# A minibinder against ribosomal protein uS8

The target is uS8, an RNA-binding protein of the small ribosomal subunit.

Target sequence: MRLDPLADALTVISNASMVGKNEVTVRIASKLLGRVLKILKDEGYIGDFEFIEDGRGNAFKVKLIGRINKIGAIKPRFKVKKDEFEYWERRYLPAENVGILIVSTSKGVMTNRDAKKMGIGGVLIAYCY

Starting binder, 63 residues: MLKFTKEEKDLLLIIYNMAGEESEFGFRYIAVEVLLDNGFSAEYIEKNYDEIKAAIWKLGEEQ

The target site combines a nonpolar patch (Leu32, Val123, Ile125) with basic residues in a helix (Lys31, Arg35) and a loop (Lys75, Arg77, Lys79). The binder meets it with its first two helices and their connecting loop. All structures and binding changes described here are computed, and none has been checked by experiment.

Each mutant is a variant of the baseline, the best binder so far, and is compared with it.

## D37S

Binder Asp37, in helix 2, rests against target Pro76 and Arg77 and hydrogen-bonds to the Arg77 backbone. With serine, predicted binding is essentially unchanged, and the baseline stays. Ser37 loses Pro76 but keeps the hydrogen bond, suggesting that the carboxylate is dispensable.

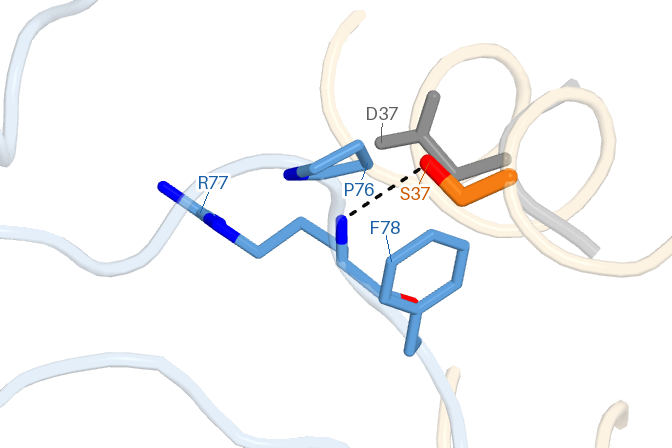
D37S near target Pro76, Arg77 and Phe78, with the old side chain gray, the new one orange and target residues blue. In every panel, a dashed line is a polar contact in that particular model; the description keeps to bonds found in a majority of the models.

## Y29S

Binder Tyr29, in helix 2, lies against target Leu3 and Asp4 and hydrogen-bonds to the Leu3 backbone. Serine leaves predicted binding about the same and is not adopted. It only grazes Leu3, so the tyrosine's contacts seem to add little.

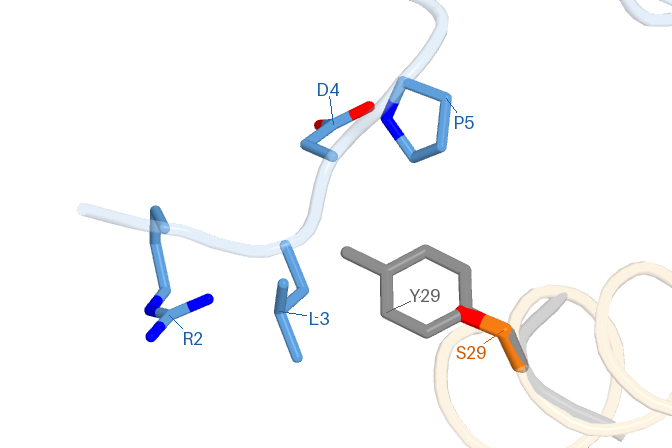
Y29S beside target Leu3, Asp4 and Pro5.

## E21D+Y29S

Y29S now accompanies a shortening of binder loop residue Glu21, which touches target Lys31 and forms a salt bridge with Arg35. Predicted binding is improved, and both mutations enter the baseline. Asp21 keeps the same partners, while Ser29 again only grazes target Leu3. Since Y29S alone is neutral, the shorter acid probably helps, by itself or in combination, though the contacts do not show how.

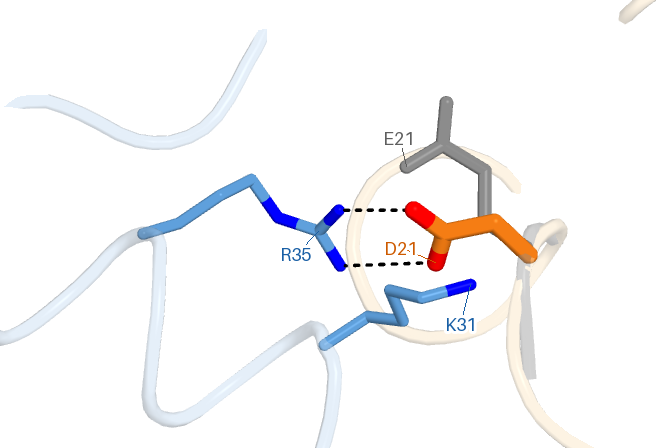
E21D with target Lys31 and Arg35.

## E33R+D37S

Binder Glu33, in helix 2, pairs with target Lys75 and touches Arg77, but lies near the like-charged Asp4. Reversing its charge, together with D37S, reduces predicted binding. Arg33 bonds with target Asp4 and the Leu3 backbone, and Ser37 keeps the aspartate's contacts. However, the Lys75 bridge is gone and a positive charge now sits beside Arg77, which probably outweighs the gains.

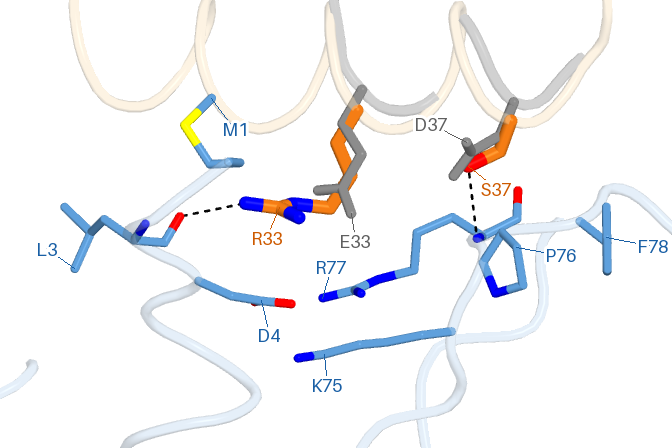
E33R+D37S among target Leu3, Asp4, Lys75, Pro76 and Arg77.

## E22Y+S29Y

Binder loop residue Glu22 hydrogen-bonds to the backbone of target Lys31 and Leu32, while binder Ser29 hardly reaches target Leu3. With tyrosine at both positions, predicted binding is greatly reduced. Tyr22 meets target Ser30 and Tyr29 meets Leu3, but the backbone bonds disappear, as does binder Asp21's salt bridge. The loop appears to lose its anchoring, although neither mutation is tested alone on this baseline.

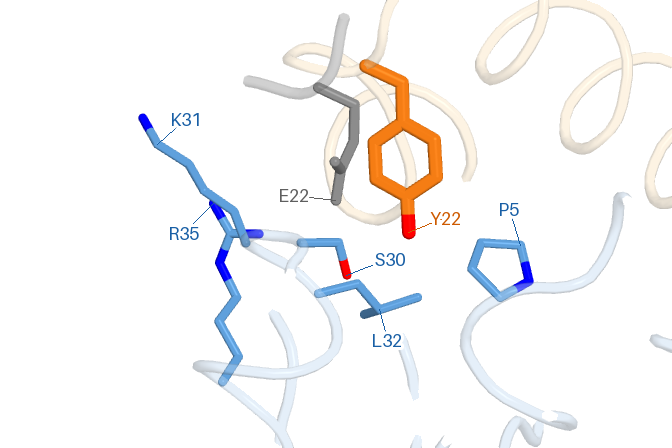
E22Y near target Ser30, Lys31, Leu32 and Arg35.

## E7K+W57F

In the baseline, neither binder Glu7 (helix 1) nor Trp57 (helix 3) has a lasting target contact. Predicted binding is about unchanged by the pair, which is not kept. The new side chains also stay clear of the target, consistent with peripheral positions.

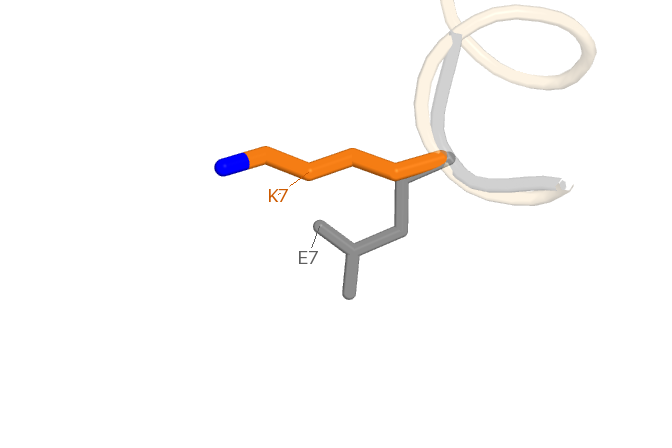
E7K, with no target residue close enough to draw.

## D10P+L11M

Binder Asp10 and Leu11, in helix 1, both touch target Lys79, with Asp10 forming a salt bridge. This mutant's predicted binding is reduced. Met11 still meets Lys79, but Pro10 merely brushes target Ser106. The lost charge pair and proline's tendency to disturb helices are plausible causes, though methionine may contribute.

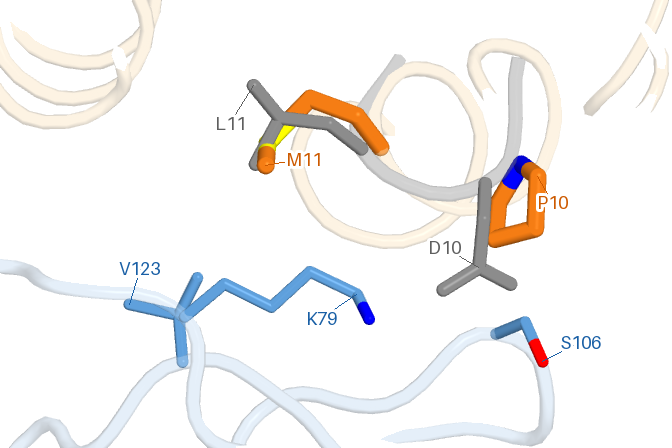
D10P+L11M with target Lys79, Ser106 and Val123.

## L11K

Here only binder Leu11, the neighbor of target Lys79, changes. Predicted binding is sharply reduced. Lys11 still touches Lys79, while binder Asn17 and Met18 lose backbone hydrogen bonds to target Arg35. A positive charge beside another lysine may push helix 1 out of position.

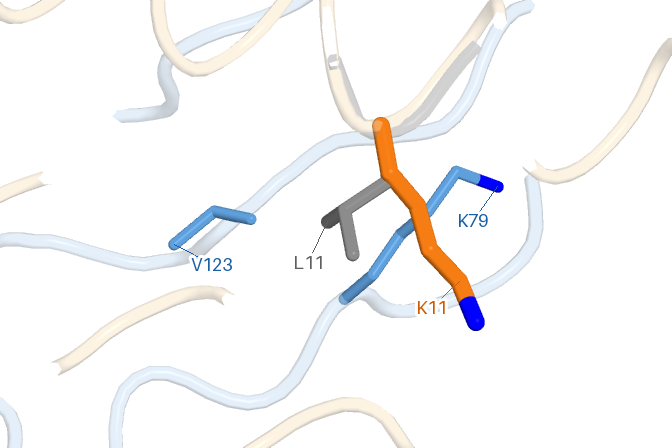
L11K beside target Lys79 and Val123.

## E33Q+N38W

This mutant neutralizes binder Glu33, the partner of target Lys75. It also enlarges binder Asn38, in helix 2, which touches target Phe78 and hydrogen-bonds to the backbone of Arg77 and Lys79. Predicted binding is greatly reduced. The complex cannot be modelled reliably, so the new contacts are unknown. Lost charge pairing and crowding by tryptophan are both possible.

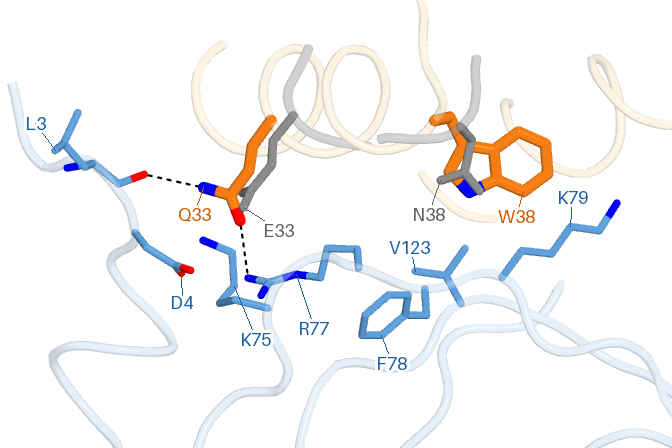
E33Q+N38W with target Lys75, Arg77, Phe78 and Lys79.

## L11F+E22R

Binder Leu11, against target Lys79, becomes aromatic, and binder Glu22, bonded to the backbone of target Lys31 and Leu32, becomes basic. The pair reduces predicted binding. Phe11 keeps its neighbor, but Arg22 disengages and binder Asp10 loses its salt bridge. Arginine cannot accept hydrogen bonds as glutamate does, and the ring may displace Asp10; either could matter.

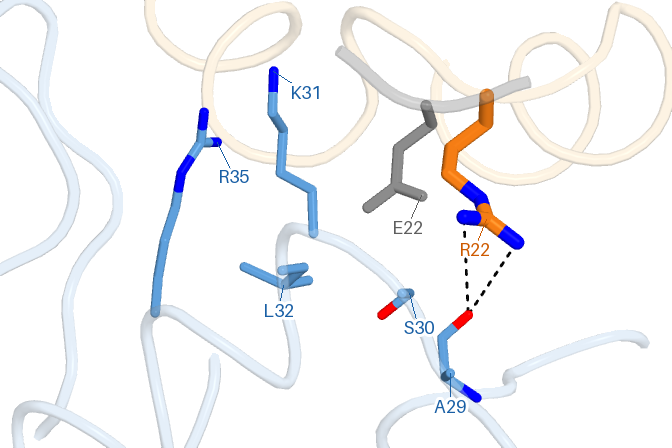
E22R near target Lys31, Leu32 and Arg35.

## L36E

Binder Leu36, in helix 2, makes no persistent contact with the target. Glutamate improves predicted binding and joins the baseline. It finds no stable partner either, so contacts do not explain the gain. Longer-range attraction to this basic site is one possibility.

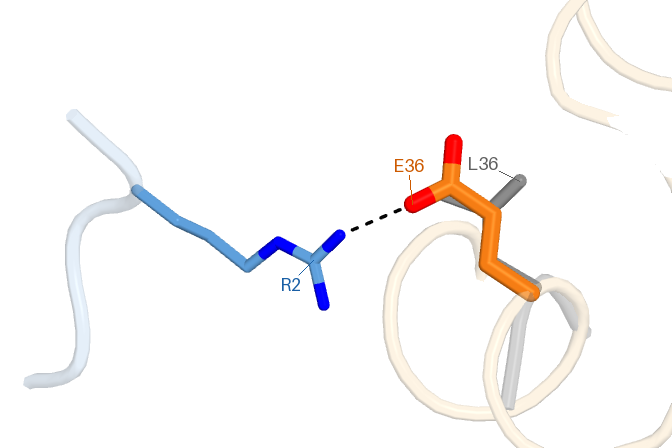
L36E with target Arg2.

## D10E+A54K

Binder Asp10, paired with target Lys79, lengthens by one carbon, while binder Ala54, off the interface in helix 3, becomes lysine. Predicted binding is effectively unchanged, and the baseline stands. Glu10 preserves the salt bridge and Lys54 stays unengaged, suggesting that either acid serves at position 10.

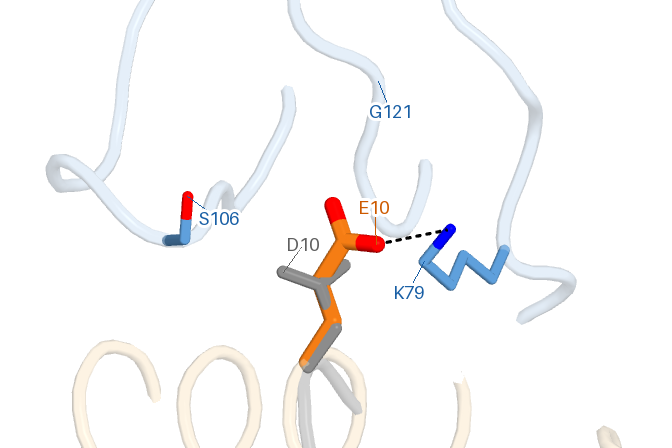
D10E near target Lys79, Ser106 and Gly121.

## E33D+N38E

Binder Glu33 now pairs with target Lys75 and Arg77, and binder Asn38 grips that same loop's backbone. Shortening the first and making the second acidic strongly reduces predicted binding. Asp33 adds a salt bridge to target Arg2, but Glu38 keeps only the Lys79 backbone bond, and binder Asp10 and Leu11 lose hold of Lys79. Extra charge apparently cannot replace a precise fit: unlike asparagine's amide, a carboxylate cannot donate a hydrogen bond.

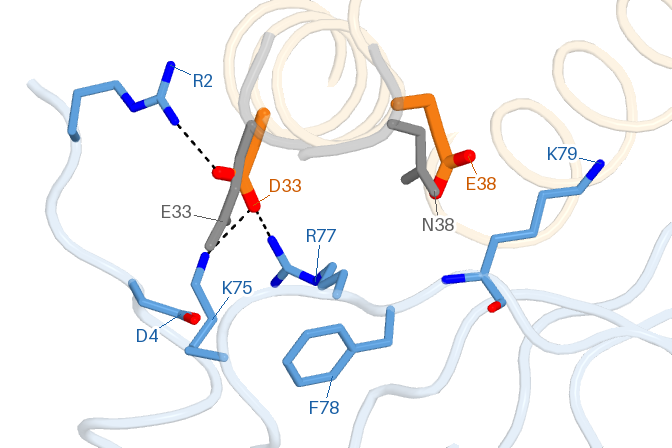
E33D+N38E among target Arg2, Lys75, Arg77 and Lys79.

## D21Y+N38V

Tyrosine replaces binder Asp21, the partner of target Arg35, and valine replaces binder Asn38 at the target's basic loop. Predicted binding is reduced by a wide margin. Tyr21 keeps target Lys31 but lacks the salt bridge, Val38 only skims the loop, and binder Asp10 and Leu11 again lose target Lys79. The missing polar bonds at either position could be responsible.

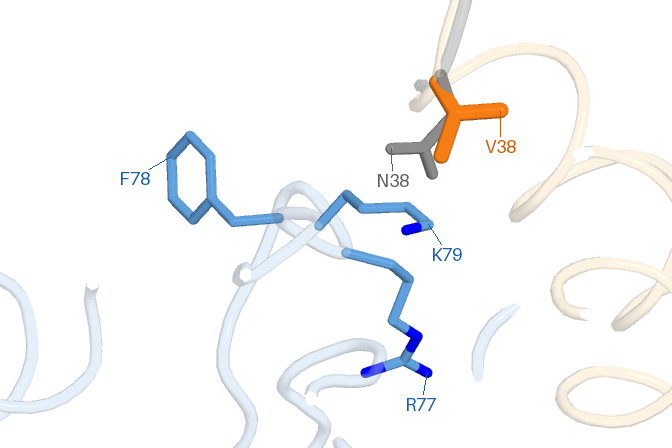
N38V beside target Arg77, Phe78 and Lys79.

## M18I

Binder Met18, in helix 1, nestles against target Ser104, Val123 and Ile125. With isoleucine, predicted binding is greatly reduced. Ile18 retains those neighbors and adds target Leu32, yet binder Asn17 and Asp21 lose hydrogen bonds to target Ser106 and Lys31, respectively. A stiff, β-branched side chain probably seats less well than flexible methionine, shifting its surroundings.

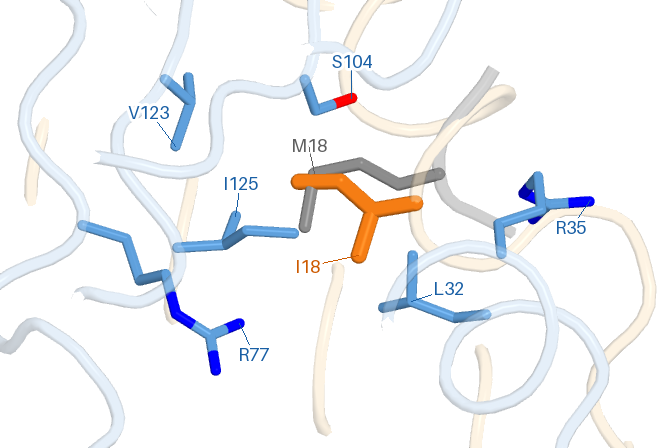
M18I among target Leu32, Ser104, Val123 and Ile125.

## S23D+G26Y

Binder Ser23, in the loop, and Gly26, in helix 2, have no regular target partners. Predicted binding is improved when both change, and both mutations are kept. Tyr26 lies against target Pro5 and Ser30, binder Met18 gains contact with target Leu32 and Arg77, and Asp23 remains free. The ring may fill unused space and the acid may complement the site's charge, but their shares cannot be separated.

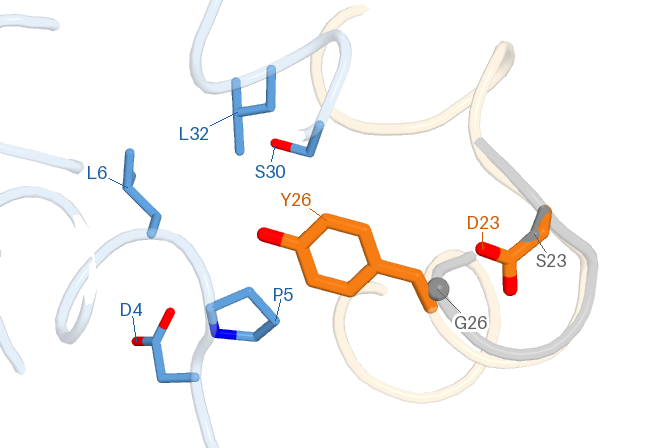
S23D+G26Y near target Pro5, Leu6, Ser30 and Leu32.

## The resulting binder

The best design carries E21D+S23D+G26Y+Y29S+L36E. Its predicted binding is greatly improved over the start, and its interface is modelled with confidence.

Final sequence: MLKFTKEEKDLLLIIYNMAGDEDEFYFRSIAVEVLEDNGFSAEYIEKNYDEIKAAIWKLGEEQ

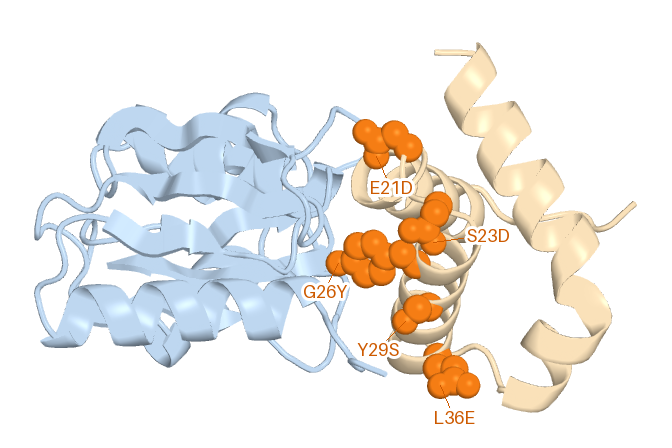
The whole final complex, with the target pale blue, the binder pale orange and side chains that differ from the start as orange spheres.

## What uS8 asks of a binder

In helix 1, the predictions favor an acid at position 10 and leucine at 11 against target Lys79, with flexible Met18 on the nonpolar patch. Binder Ile14 and Asn17, never mutated, engage the target around Ser104 to Ser106. In the loop, they favor Asp21 facing target Arg35 and Glu22 bonding to the backbone of target Lys31 and Leu32.

In helix 2, they favor Glu33 facing target Lys75 and Arg77, and the Asn38 amide on that loop's backbone. Binder Glu36 and the combination of Asp23 with Tyr26 add predicted binding, while positions 29 and 37 tolerate serine.

The predictions disfavor lysine at binder position 11 and isoleucine at 18. On the less direct evidence of paired mutations, they also disfavor removing the acids at 10, 21, 22 or 33, or replacing Asn38.